# Mutating a nanobody against a dinitrogenase cofactor biosynthesis protein

The starting design was a 117-residue nanobody that set all three CDR loops against the strands, and the adjoining loops and helices, of a dinitrogenase iron-molybdenum cofactor biosynthesis domain-containing protein from Pseudomonadota.

Target sequence: MPRPIRIACATESGRLIDGHFGSCRAFAIWDVGPDDITFIEARSTLEADESADRNRARAELIQDCQITYVQEIGGPAAAKVVRAGVHPLRVAPGTSMHAMLERLQQALRKPPPWLARVMGIEAASLARYRLHIEQAEEG

Starting nanobody: QLQLVESGGGLVQAGGSMRLSCAASGFTGIFAMGWHRQAPGKQRELVAKIAGEYANYDDSVKGRFTISRDNTKNTVYLQMNSLKVEDTAVYYCAALTLEGKFLAEYWGQGTQVTVSS

In silico complex, binder last:
Amino acid sequence: MPRPIRIACATESGRLIDGHFGSCRAFAIWDVGPDDITFIEARSTLEADESADRNRARAELIQDCQITYVQEIGGPAAAKVVRAGVHPLRVAPGTSMHAMLERLQQALRKPPPWLARVMGIEAASLARYRLHIEQAEEG
Amino acid sequence: QLQLVESGGGLVQAGGSMRLSCAASGFTGIFAMGWHRQAPGKQRELVAKIAGEYANYDDSVKGRFTISRDNTKNTVYLQMNSLKVEDTAVYYCAALTLEGKFLAEYWGQGTQVTVSS
Repeated sequence: MPRPIRIACATESGRLIDGHFGSCRAFAIWDVGPDDITFIEARSTLEADESADRNRARAELIQDCQITYVQEIGGPAAAKVVRAGVHPLRVAPGTSMHAMLERLQQALRKPPPWLARVMGIEAASLARYRLHIEQAEEG
Repeated sequence: QLQLVESGGGLVQAGGSMRLSCAASGFTGIFAMGWHRQAPGKQRELVAKIAGEYANYDDSVKGRFTISRDNTKNTVYLQMNSLKVEDTAVYYCAALTLEGKFLAEYWGQGTQVTVSS
């Protein structure tokens, strides 16, 4: 069984993904697996915004997450998020957390390659990489 | 004003059922609501929580307890079936909100549930 993935939703309302990465007041943290969805916690951006580099601190606030969903993110902030190991995804205005969580859960059942890597197919990625190396050594 | 009002507790025989209610009023945004319990001499422990439409349970109550909510009333329910003496505790409703950038947890006054054998 692949492990659930952890995601951060940028929010102002607590119900919509209506936060911009650089200005949202909170990230709602969820663990999403193919069979269940768990709310973990809300994380305030208050302390991160006291940092000299606010966007780096915000990225570090969510660095345990594999994906962050945002209404908007600027290029320099997105680079910091990617450096923290988090995959940023923009959502259409008005997107609810419920709708996005349902879409993600469905995708986890038939994941595209990048999402499969995120789901904890790290061992499968290593196994696939070793298989590729073995095939090259045989050829 | 912000209020969590619990109701439904009381005395019940082991094997019986009971339903707790928690009405939240005055809140403009709630991330999650849940039920905790505190038995005599024990620390308060999470029983069940609900965020959006997603419910999660402590292992000791899975299959016996169901948390649900009425979105139109900001009310959460805890349906407790197959009650055991070890379920005896004060049950507290909790709500997690964001006020500006401060996370706030609000608690009800608690309702006693006593399960007799």

Numbering runs sequentially along each chain, with no antibody scheme. The target's Phe39 was surrounded by the binder's Phe31, Ala32, Ala51 and Leu96, and its backbone hydrogen-bonded to binder Lys49. In CDR2, Tyr54 lay against target Trp30, Ile37 and Leu101 and hydrogen-bonded to His98 and Glu102. CDR3 covered target Arg25, Ala26, Ala42 to Ser44, and Leu46.

All the complexes were computer models, so every binding outcome is a prediction too.

## Round 1: N56Q, L98P and L103V

With N56Q, L98P and L103V, the nanobody was predicted to bind far worse than the starting design. Originally, Asn56 had hydrogen-bonded to target Thr38, Leu98 had rested on target Arg25 and Ala26, and Leu103 on target Ala42 to Ser44. The mutant could not be placed reliably. Proline may have distorted CDR3, but no single mutation could be blamed.

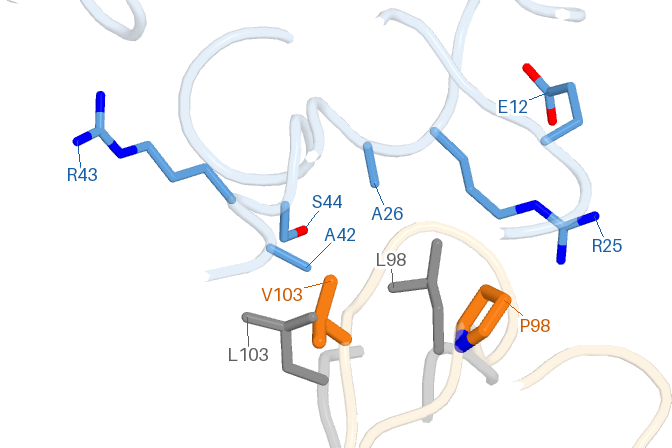
L103V and L98P, with old side chains in gray, new ones in orange, and target residues including Arg25, Ala26 and Ala42 in blue. The close-ups each come from a single predicted structure, whose polar contacts are dashed; the text goes by what most predictions agree on, which may be fewer bonds.

## Round 2: E53M, G100S and L103F

Predicted affinity was higher after E53M, G100S and L103F, and this design became the parent sequence. Phe103 kept the leucine's contact with target Ala42 but exchanged Arg43 and Ser44 for Thr11 and Ala26, small residues that could accommodate a flat ring. Met53 found no lasting partner, and Ser100, like the glycine, only grazed target Arg25. Elsewhere, binder Phe31 reached target Trp30, while binder Tyr54 lost target His98 and Leu101. The gain belonged to the mutations as a set.

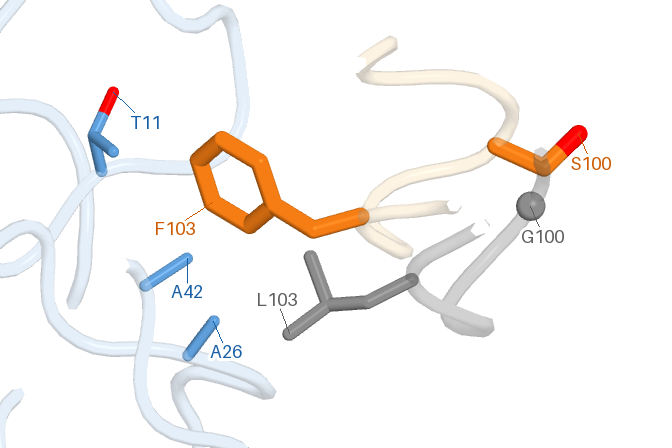
L103F and G100S near target Thr11, Ala26 and Ala42, with the old binder laid onto the new pose.

## Round 3: G52L

G52L made the modelled interaction stronger and was carried into the parent sequence. Glycine had merely brushed target His98, whereas leucine packed against target Trp30, Met97 and His98, probably burying nonpolar surface between strand and helix. Its CDR2 neighbours settled in as well: Met53 met target His98, and Tyr54 recovered its hydrogen bond to that histidine and its contact with target Leu101.

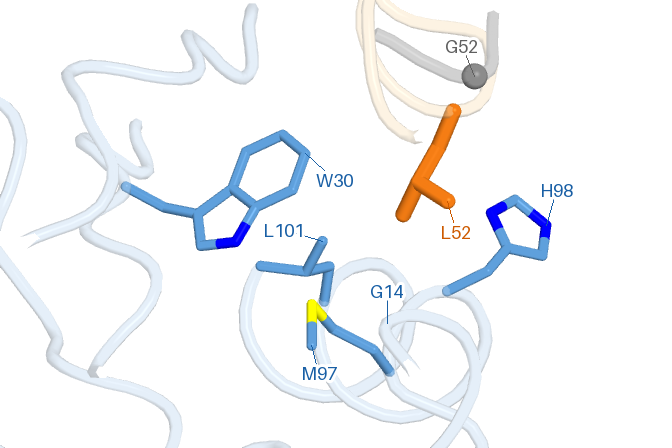
G52L with target Trp30, Met97, His98 and Leu101.

## Round 4: M53E, L98F and F103L

Computed binding was about level after M53E, L98F and F103L, so the parent sequence stayed. Phe98 spread over target Thr11, Ser13, Gly14 and Ala26, where leucine had met only Ser13. Glu53 largely withdrew from target His98, and Leu103 returned to target Ala42 through Ser44. In this combination, at least, neither Met53 nor Phe103 was essential.

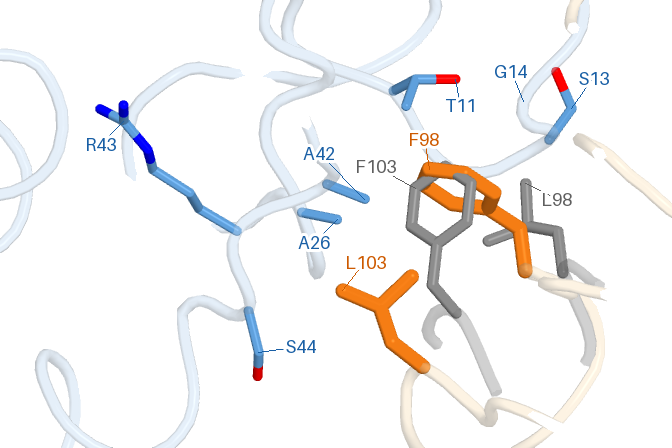
L98F and F103L with target Thr11, Ser13, Gly14, Ala26 and Ala42 to Ser44.

## Round 5: L98F

On its own, L98F left predicted affinity essentially unchanged and was not kept. The ring covered the target loop from Thr11 to Gly14, well beyond the leucine's contact with Ser13. That fairly polar loop may offer little reward for extra hydrophobic surface.

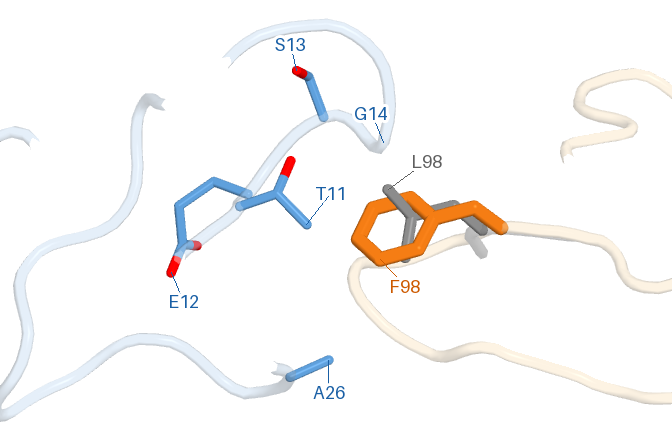
L98F beside target Thr11 to Gly14 and Ala26.

## Round 6: G29V

G29V was predicted to destabilize the complex severely. Gly29 in CDR1 had made no stable contact, and valine only skimmed target Glu12 to Gly14. Nearby, however, binder Phe31 lost target Trp30, Phe39 and Met97 and met Ala42 instead. Glycine probably permitted a loop shape that seated Phe31 and that a branched residue could not adopt.

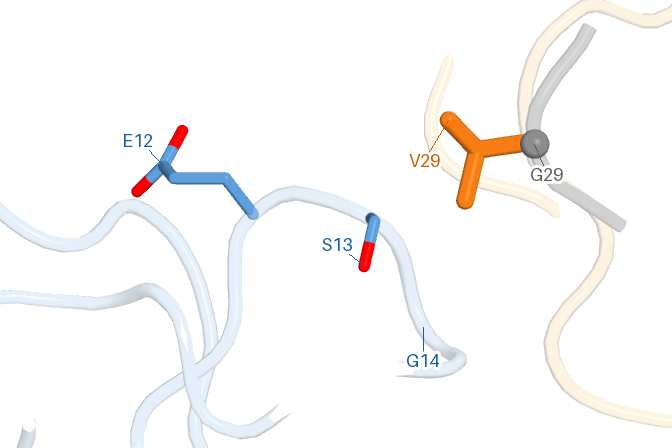
G29V near target Glu12, Ser13 and Gly14, with the old binder superposed on the new pose.

## Round 7: L52I, N56Q and L98Y

Computed binding went down with L52I, N56Q and L98Y. Ile52 held target Trp30 and Met97 but lost His98. Asn56 had hydrogen-bonded to target Thr38 and the Ile37 backbone, whereas the longer glutamine bonded to the Phe39 backbone. Tyr98 added hydrogen bonds to the backbone of target Thr11 and Glu12. The CDR2 losses may have outweighed these, although the mutations were not tested separately.

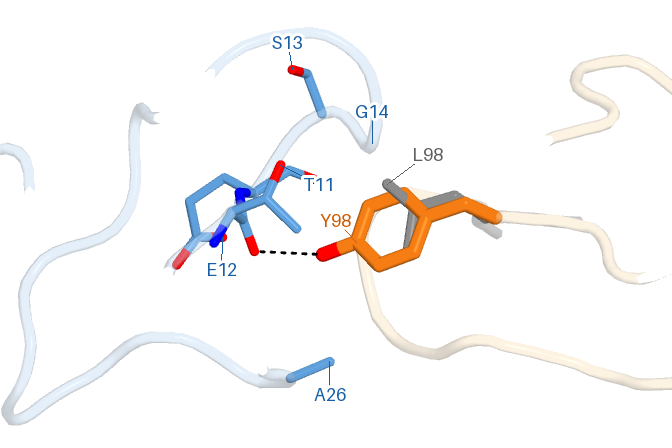
L98Y with target Thr11 to Gly14 and Ala26.

## Round 8: L96E, S100G and F103L

The modelled interaction became much weaker with L96E, S100G and F103L. Leu96 had leaned on target Phe39, which glutamate hardly reached. Gly100 made a backbone hydrogen bond to target Arg25, Leu103 resumed its original contacts, and binder Phe31 lost target Trp30 and Met97. Since the other two mutations restored starting residues, a charge beside the nonpolar Phe39 ring was the likeliest cause.

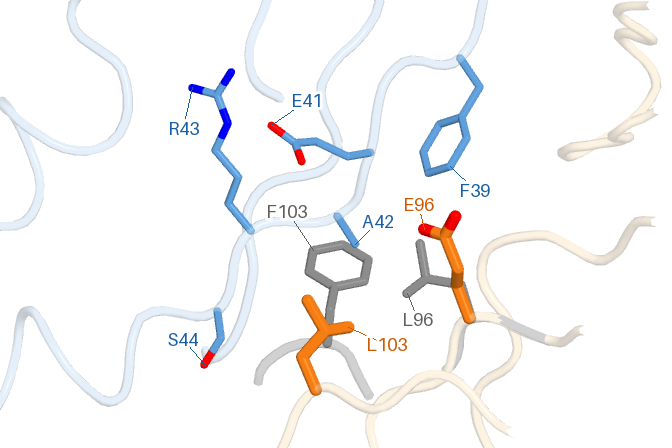
F103L and L96E with target Phe39 and Glu41 to Ser44, the old binder overlaid on the new pose.

## Round 9: F31I, A51T and M53F

Predicted affinity was far lower for F31I, A51T and M53F. In the parent sequence, Phe31 and Ala51 both contacted target Trp30 and Phe39, and Met53 lay on target His98. Branched side chains at 31 and 51 might have fitted that aromatic surface poorly, but the mutant gave no trustworthy binding geometry to check this against.

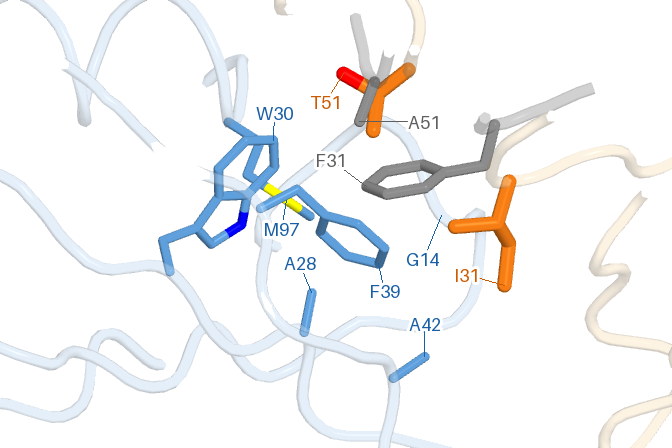
F31I and A51T with target residues including Trp30, Phe39 and Met97.

## Round 10: F31Y

The F31Y mutant was predicted to bind worse than the parent sequence. Tyrosine retained target Gly14, Trp30 and Phe39, and even hydrogen-bonded to Trp30, but lost Met97. The new bond apparently did not repay the cost of putting a hydroxyl into a largely nonpolar site.

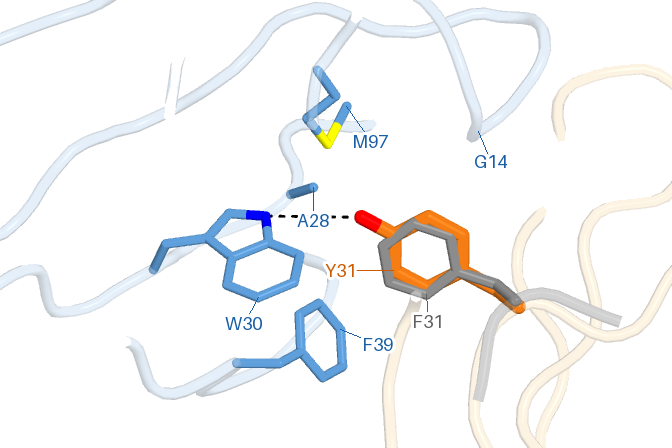
F31Y among target Gly14, Ala28, Trp30, Phe39 and Met97.

## Round 11: K101R

K101R made no appreciable difference to computed binding, and lysine was retained. It had lain against target Glu12 and Arg25, forming a salt bridge with the glutamate. Arginine kept only Arg25, bringing like charges together. The contacts alone did not explain why this cost so little.

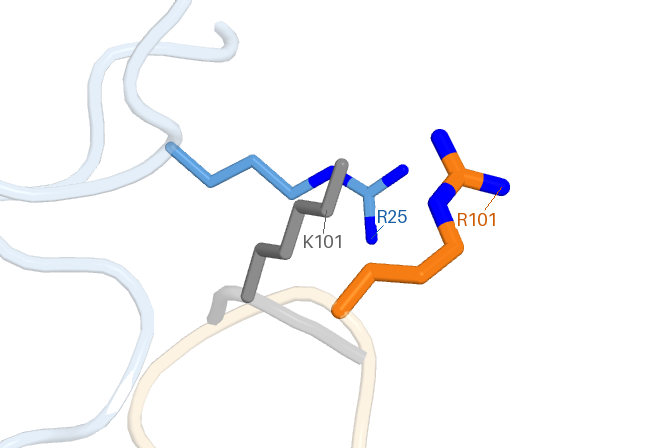
K101R beside target Arg25, with the old binder laid onto the new pose.

## Round 12: F31L, L52R and F103M

Together, F31L, L52R and F103M were predicted to destabilize the complex greatly. Leu31 kept only target Gly14, and Arg52 left target Trp30, Met97 and His98 for a glancing approach to Arg15. Met103 lay along target Ala26 and Ala42 to Ser44. Withdrawing both Phe31 and Leu52 from the same hydrophobic patch plausibly did most of the damage.

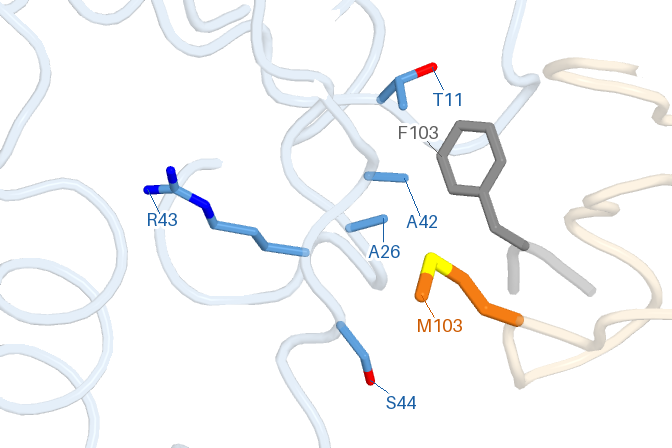
F103M with target Thr11, Ala26 and Ala42 to Ser44.

## Round 13: F31W

F31W lowered predicted affinity. The indole sat against target Thr11, Ser13, Gly14, Ala26 and Ala42, giving up the phenylalanine's hold on Trp30, Phe39 and Met97. Binder Lys101 also lost its salt bridge. Tryptophan seemed too large for the original site.

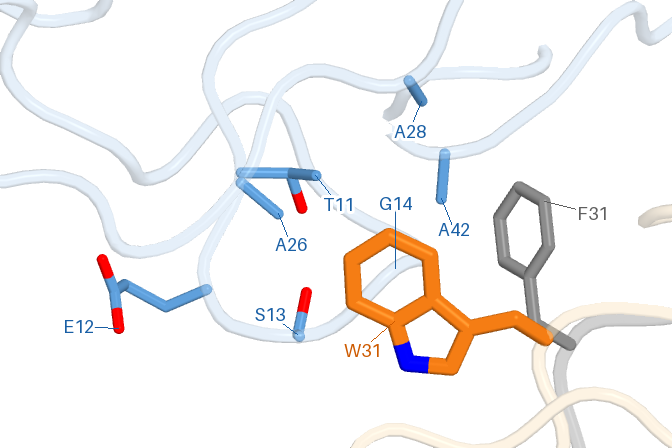
F31W with target Thr11 to Gly14, Ala26, Ala28 and Ala42.

## Round 14: L96Y

With L96Y, the modelled interaction got weaker. Tyrosine made only marginal contact with target Phe39, where leucine had packed, and binder Lys101 came away from target Glu12 and Arg25. As with glutamate earlier, the replacement appeared to suit Phe39 less well than a compact aliphatic side chain.

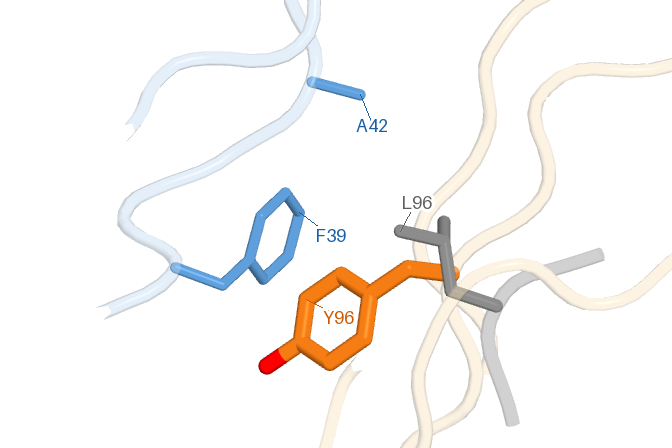
L96Y beside target Phe39 and Ala42.

## Round 15: Y54N, F102W and F103N

Computed binding dropped sharply with Y54N, F102W and F103N. Asn54 preserved contacts with target Trp30, Ile37 and His98 but no longer reached Leu101 or Glu102 on the helix. In CDR3, Trp102 traded target Arg25 and Leu46 for Arg43, and Asn103 had no persistent contact. Shrinking two aromatic residues to small polar ones probably removed useful packing, though their shares could not be separated.

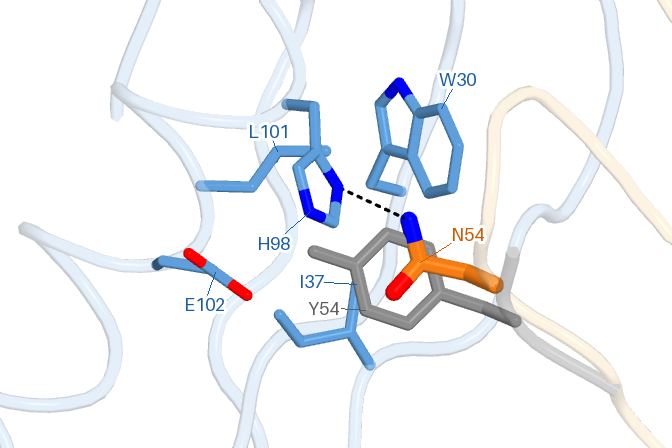
Y54N with target Trp30, Ile37, His98, Leu101 and Glu102.

## Round 16: F102K

The F102K mutant was predicted to bind about as well as the parent sequence and was not adopted. Lysine gave up the ring's packing against target Arg25 and Leu46 and put a positive charge near that arginine. Such tolerance suggested a peripheral position that contributed little.

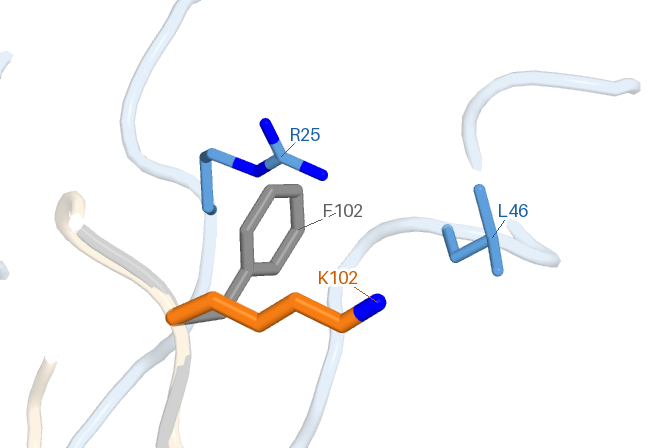
F102K near target Arg25 and Leu46.

## The final design and what the target wants

The best design was the one from round 3, carrying G52L, E53M, G100S and L103F. It had a confidently modelled interface and was predicted to bind far better than the start.

Final nanobody: QLQLVESGGGLVQAGGSMRLSCAASGFTGIFAMGWHRQAPGKQRELVAKIALMYANYDDSVKGRFTISRDNTKNTVYLQMNSLKVEDTAVYYCAALTLESKFFAEYWGQGTQVTVSS

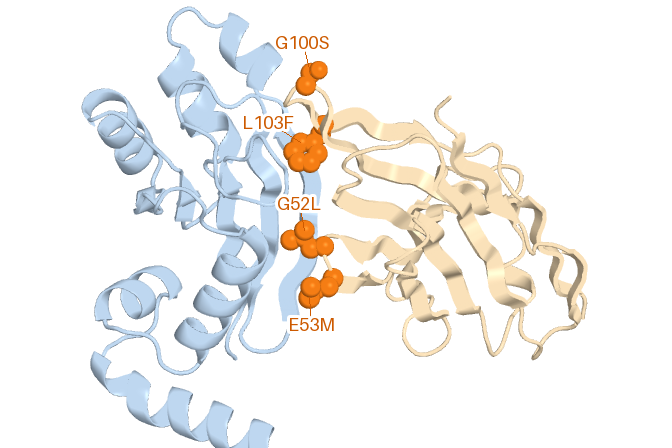
The whole final complex, with the target in pale blue, the binder in pale orange and the side chains changed from the start as orange spheres.

The predictions favored close hydrophobic packing over the target's Trp30, Phe39 and Met97. On the binder, that meant phenylalanine at 31, where both tyrosine and tryptophan did worse, and leucine at 52 and 96. G52L was the only mutation that raised predicted affinity when tested alone. Gly29 appeared to support this arrangement without steadily touching the target.

Around that core, the models favored keeping a small Ala51, an aromatic Tyr54 long enough to hydrogen-bond along the target helix, and Asn56 bonding to the target strand alongside Lys49. The evidence for the first three came only from combined mutations, and Lys49 was never varied. Farther along CDR3 there was more latitude: positions 98, 101 and 102 each accepted a substitution without predicted gain, and 103 took phenylalanine or, in one combination, leucine.

The predictions argued against a branched residue at 29, a different ring at 31 or a bulky one at 96 and, less directly, against charge at 52 or 96. Extra contacts at the rim did not make up for loosening the hydrophobic centre.